User: Which surface of my target does this 63-residue minibinder cover? The target is a hemerythrin-like domain-containing protein from Bacteroidota, possibly just one domain of it.

Target: MENQTYNIATLHKEIVEWKELVLLVRDEIAIFEHQLGELLSSPQEMDVMQFAQHFESQFIRHKEVSDELFHDLKIADHNLKVILERNPEMESVEGLDHEELRDRVQTYEKLFNELKGNYRHFLAAALS

Starting binder: MSEEEELRERHRQGRKRIIAAYAAAPTPEAKDAVLGEAAAFFSGYPEYMKEFLKALGEEIRRQ

Computed backbone of the complex, before any changes:
Amino acid sequence: MENQTYNIATLHKEIVEWKELVLLVRDEIAIFEHQLGELLSSPQEMDVMQFAQHFESQFIRHKEVSDELFHDLKIADHNLKVILERNPEMESVEGLDHEELRDRVQTYEKLFNELKGNYRHFLAAALS
Amino acid sequence: MSEEEELRERHRQGRKRIIAAYAAAPTPEAKDAVLGEAAAFFSGYPEYMKEFLKALGEEIRRQ
Repeated sequence: MENQTYNIATLHKEIVEWKELVLLVRDEIAIFEHQLGELLSSPQEMDVMQFAQHFESQFIRHKEVSDELFHDLKIADHNLKVILERNPEMESVEGLDHEELRDRVQTYEKLFNELKGNYRHFLAAALS
Repeated sequence: MSEEEELRERHRQGRKRIIAAYAAAPTPEAKDAVLGEAAAFFSGYPEYMKEFLKALGEEIRRQ
């Protein structure tokens, strides 16, 4: 449990960076979904089809997690903006919820990088 | 045993284990989880992944 105060400008900067990260991940997933669609535009053996279905499902689930995280980041950004509007001279706030968001973002990025690596290696094997 | 021979043996045993797990999985969801395991196991080794795909195709045709 952490009851520390944080610089509001720093919190805002991190939230903006995290929103940008989620948008980048969403863009990469869209690219991967397009690549998978191109692969499946040709007849494929059932083994490739099974893996393609696996990755399609993984991309859908990850997009759902992305949308939930982005929504929560938007709320956090809005709450910080309201605090500043009501208390324009305030420079610091408690950051317990912010630390939890940081942990979620870090886990989210790690899991996406694992999915991305696994997908790219599958695609390379399927195309060779 | 060379590093190359150890790596090849590791992937041969992994392929056999994962195919057996796929065949034994009782639901489509369990089979999908096994495919996720395979993707992670062969990540970085496209030739071994290609061998796994072949073995998976043979297993699917048996069912």

Expert: It covers a mostly helical patch, including target residues D47, F51 and H54 on one stretch and N118, H121, F122 and A125 on another. All structures and binding changes here are computed, with nothing measured at the bench. Each design is compared with the template, the best binder so far.

User: Binder L53, in helix 3, rests against target D47, F51 and A125. Does binding rise after L53I?

Expert: No, it is predicted to fall. The design has no reliable pose, but isoleucine branches nearer the backbone and may fit this helical site less well. The starting binder remains the template.

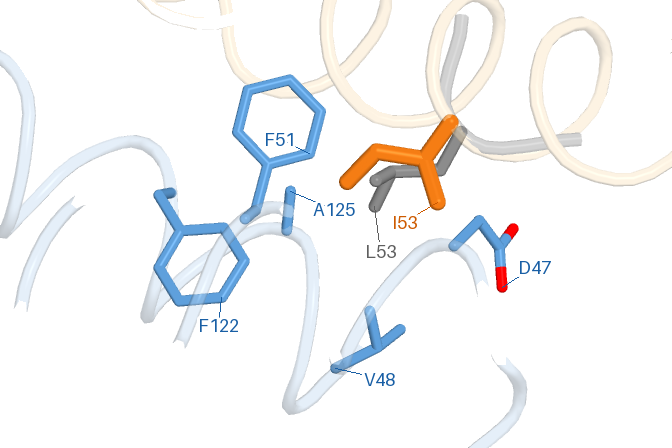
L53I beside target D47, V48, F51, F122 and A125, with the old side chain gray, the new one orange and target residues blue. The close-ups each come from a single predicted structure, whose polar contacts are dashed; the text follows the consensus of the predictions, so the two can differ.

User: The backbone of binder loop residue G44 hydrogen-bonds to target H121. Does G44P make the binder stick better?

Expert: No, it worsens predicted binding and leaves the placement uncertain. Proline restricts the backbone and lacks an amide hydrogen, so it may disrupt that bond.

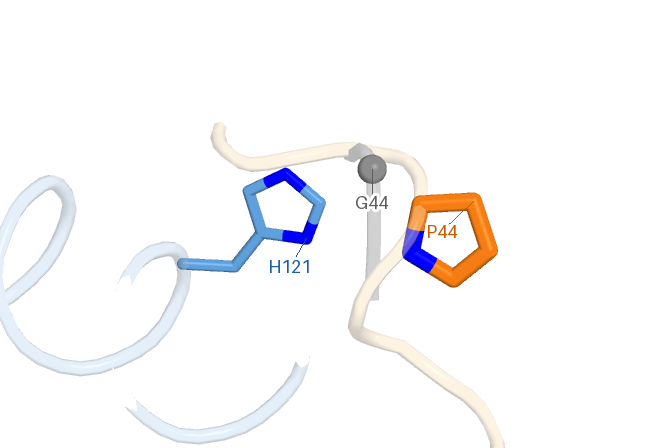
G44P beside target H121.

User: In the same loop, S43 hydrogen-bonds to target N118 and H121. If built, would S43P beat the template?

Expert: Probably not; it is expected to fall short. Its contacts are unresolved, though losing the serine hydroxyl plausibly removes a polar anchor.

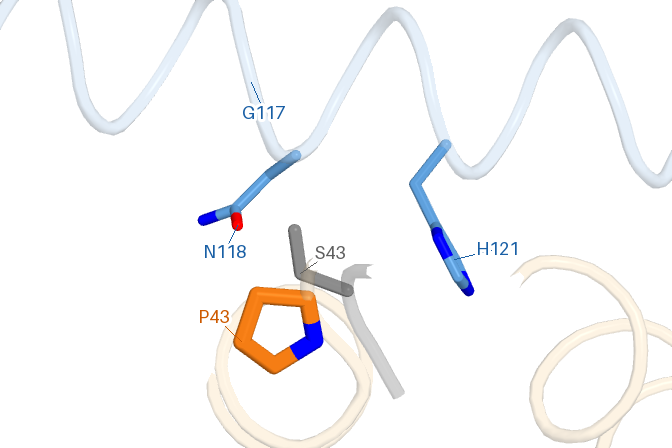
S43P near target G117, N118 and H121.

User: Binder L35, in helix 2, lies against target Q50 and F51. Does L35M retain less affinity than the template?

Expert: Yes, it is predicted to retain less. No dependable arrangement emerges. Methionine is also hydrophobic, so leucine's compact, branched shape may matter.

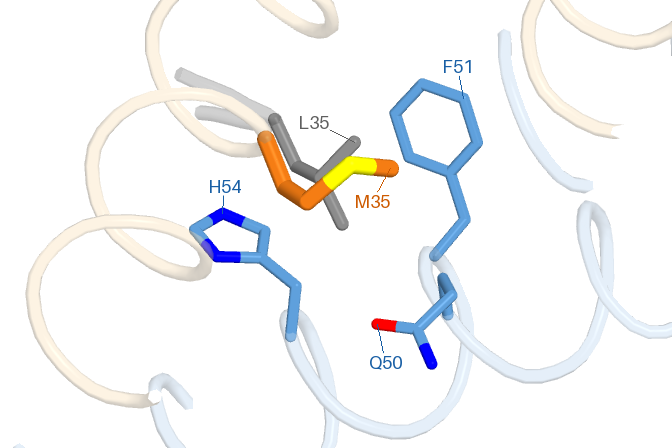
L35M near target Q50, F51 and H54.

User: What is the effect of replacing that same leucine with glutamate, L35E?

Expert: Strongly negative, by prediction. The binder cannot be placed with confidence, but a charge would probably be costly to bury beside target F51.

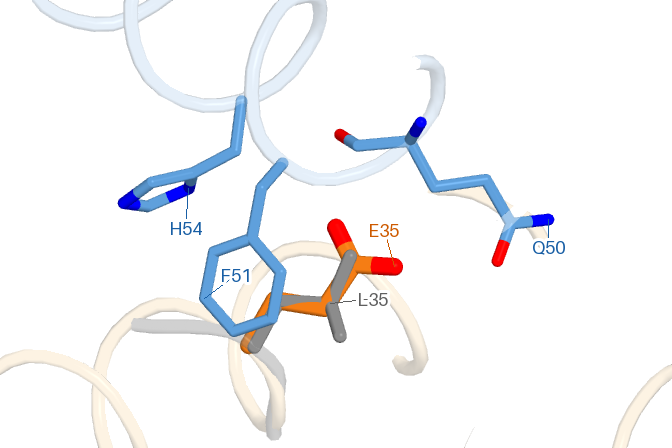
L35E near target Q50, F51 and H54.

User: Binder K50, in helix 3, hydrogen-bonds to the backbone of target S128. Is K50R a weaker or stronger partner?

Expert: Weaker, the prediction suggests. The positive charge is preserved, and without a trustworthy pose the contacts offer no explanation.

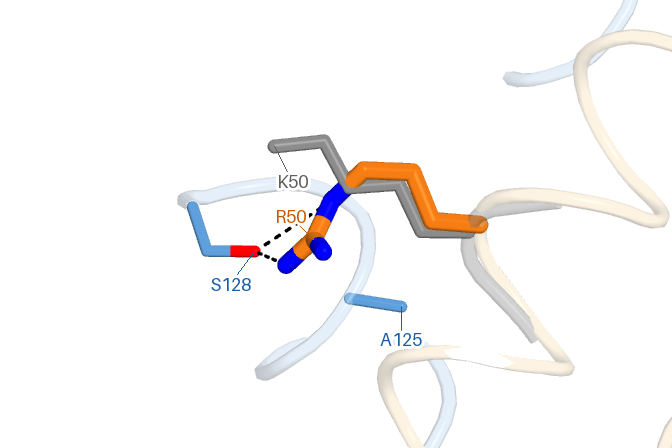
K50R near target A125 and S128.

User: Binder F52, also in helix 3, meets target F51. Does binding rise after F52W?

Expert: No, modelled binding falls. Where the tryptophan settles is unclear; its larger ring system may crowd a site that accommodates phenylalanine.

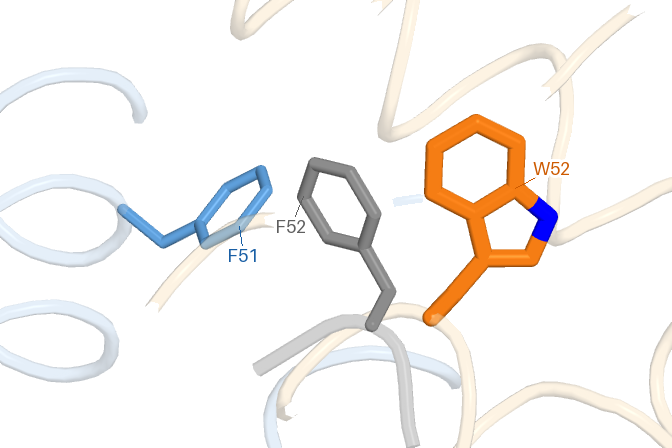
F52W beside target F51.

User: One turn along, binder L56 contacts target D47 and F51. Does L56E improve binding?

Expert: No, it makes predicted binding worse, with no well-defined complex. Glutamate probably sacrifices hydrophobic contact while bringing a like charge toward target D47.

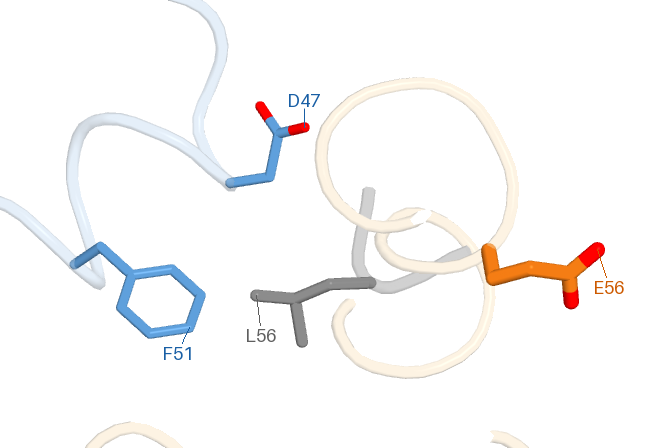
L56E, laid onto the template's pose, near target D47 and F51.

User: Would L56Y, replacing the same leucine, beat the template?

Expert: Probably not; it is computed to fall short, and its geometry is uncertain. Taken with the glutamate design, this suggests a preference for a moderately sized, nonpolar side chain.

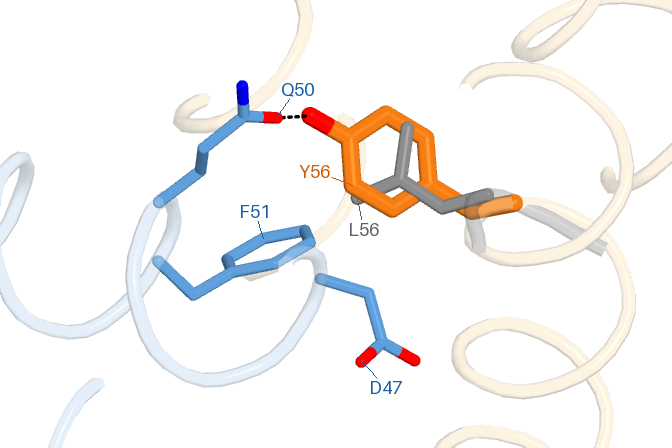
L56Y near target D47, Q50 and F51.

User: Binder G36, in helix 2, only grazes target H54. Does G36H retain less affinity?

Expert: Yes, its expected affinity is lower. No new contacts can be trusted, but there may be too little room for a ring where glycine sits.

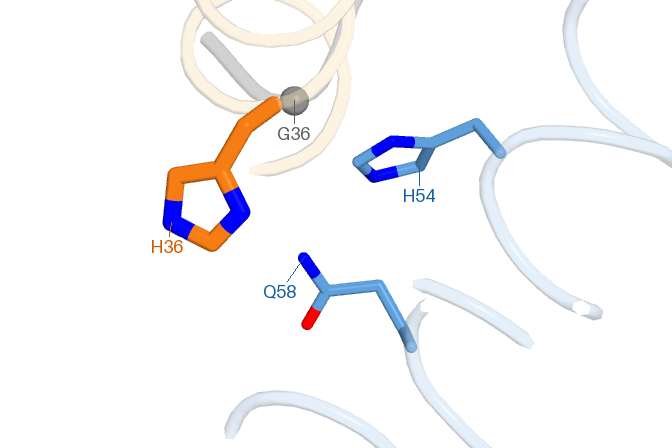
G36H near target H54 and Q58.

User: Binder A39, in the same helix, lightly brushes target F51, F55 and N118. What is the effect of A39L?

Expert: Negative, as modelled, and the binding mode is unsettled. Light contact need not mean an empty pocket, and leucine may push the surfaces apart.

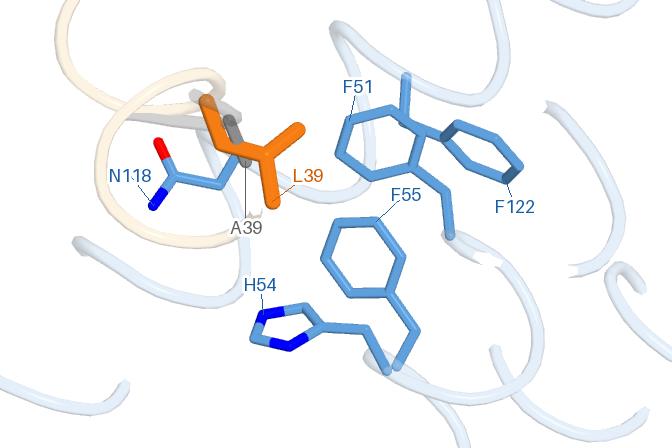
A39L near target F51, H54, F55, N118 and F122.

User: Binder P46, early in helix 3, just reaches target A125. Is P46G a weaker or stronger partner?

Expert: Weaker, according to the prediction, which yields no firm pose. With so little contact to lose, the cause may be added flexibility at the start of the helix. The template is still the starting binder.

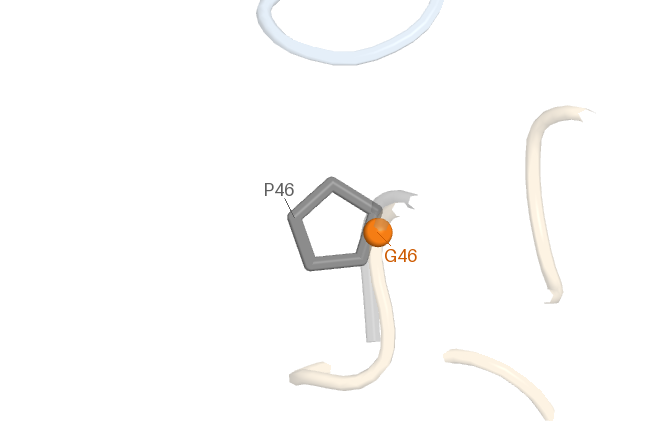
P46G, with no target residue close enough to be drawn.

User: Binder M49, in helix 3, sits against target F51, F122 and A125. Does binding rise after M49F?

Expert: Yes, predicted binding rises sharply. F49 keeps those partners and adds target H121. A rigid, flat ring probably fills this aromatic patch better than flexible methionine does. This design becomes the template.

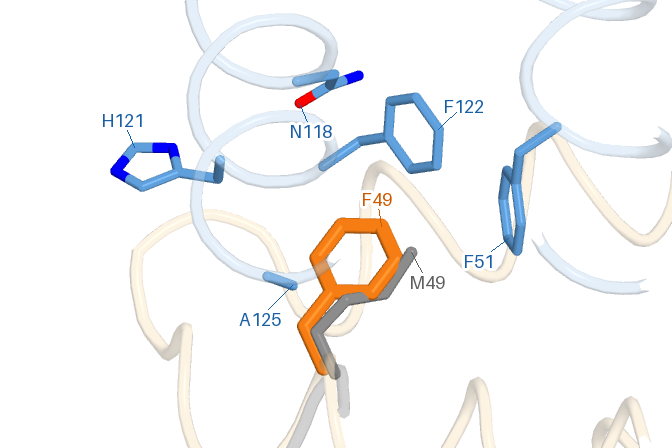
M49F near target F51, N118, H121, F122 and A125.

User: In this template, binder L35 touches target Q50, F51 and H54. Does L35F make it stick better?

Expert: No, computed binding is far worse, and no convincing pose remains. Methionine, glutamate and phenylalanine all lose to leucine, suggesting that the site selects for shape as well as hydrophobicity. L35 stays.

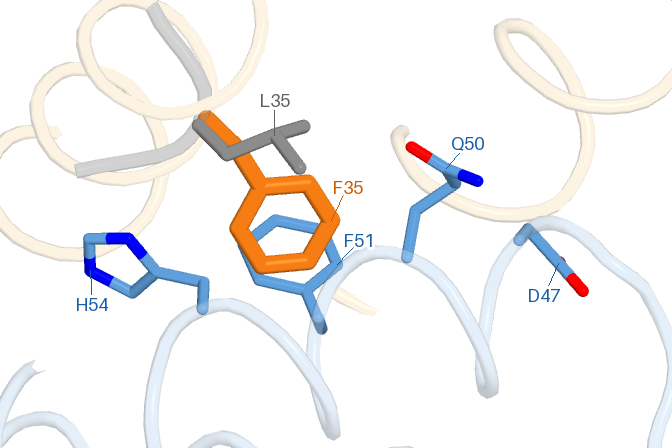
L35F, laid onto the template's pose, near target D47, Q50, F51 and H54.

User: Binder F49 contacts target F51, H121, F122 and A125. Would F49L beat the template?

Expert: Probably not; it is predicted to fall far short. Its contacts cannot be assigned, but leucine, like methionine, lacks the broad aromatic face that seems to suit this patch. F49 stays.

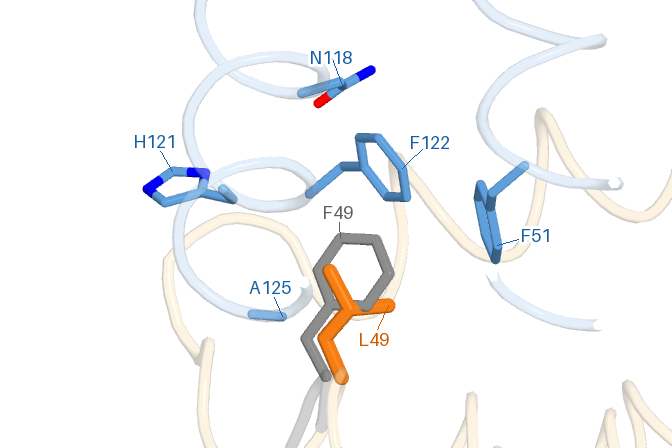
F49L near target F51, N118, H121, F122 and A125.

User: Binder G57, in helix 3, makes only marginal contact with target D47. Does G57R retain less affinity than the template?

Expert: No, it is predicted to hold more. R57 lies against target E45 and D47 and forms a salt bridge with D47, although binder A38 loses its contact with target F51. A long, positive side chain likely complements this acidic edge, and replacing glycine may also steady the helix. The substitution is carried forward.

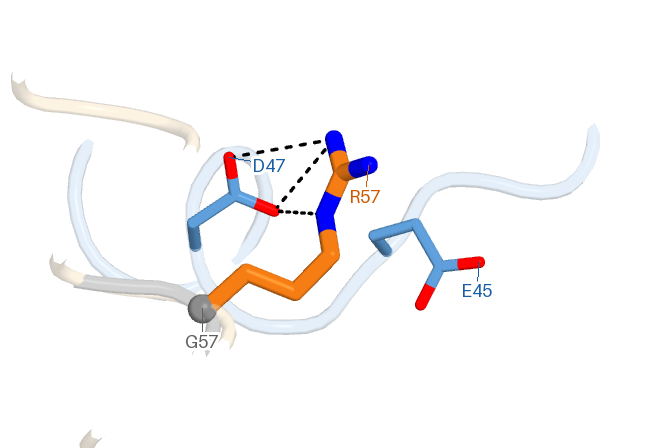
G57R near target E45 and D47.

User: Which design is best overall?

Expert: The one combining M49F and G57R, which is predicted to bind far better than the starting binder and has a confidently modelled interface.

Final binder: MSEEEELRERHRQGRKRIIAAYAAAPTPEAKDAVLGEAAAFFSGYPEYFKEFLKALREEIRRQ

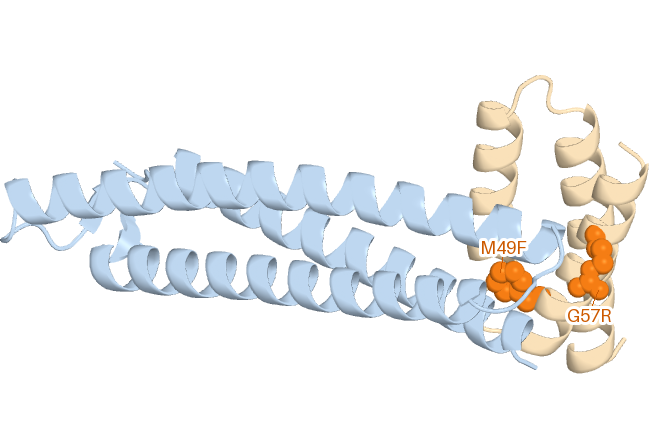
The final complex, with the target pale blue, the binder pale orange and the substituted side chains F49 and R57 as orange spheres.

User: What does this target want from a binder?

Expert: The predictions favor a closely fitted hydrophobic core around target F51. That means an aromatic ring at binder position 49, reaching target H121, F122 and A125 as well, supported by phenylalanine at 52 and leucines at 35, 53 and 56.

They also favor positive charge facing the target's acidic edge, where binder R57 pairs with target D47. In the final model, binder R61 pairs with target E45, binder I60 touches target M46 and D47, and binder D32 hydrogen-bonds to target H54, though no substitution tests those positions.

Elsewhere, they favor keeping the hydrogen bonds from binder S43 to target N118 and H121, from binder G44 to target H121, and from binder K50 to target S128. On the binder, they disfavor proline at 43 or 44, glycine at 46, glutamate at 35 or 56, and the bulkier side chains tried at 35, 36, 39, 52 and 56. Even conservative substitutions such as L53I, L35M and K50R lower predicted binding.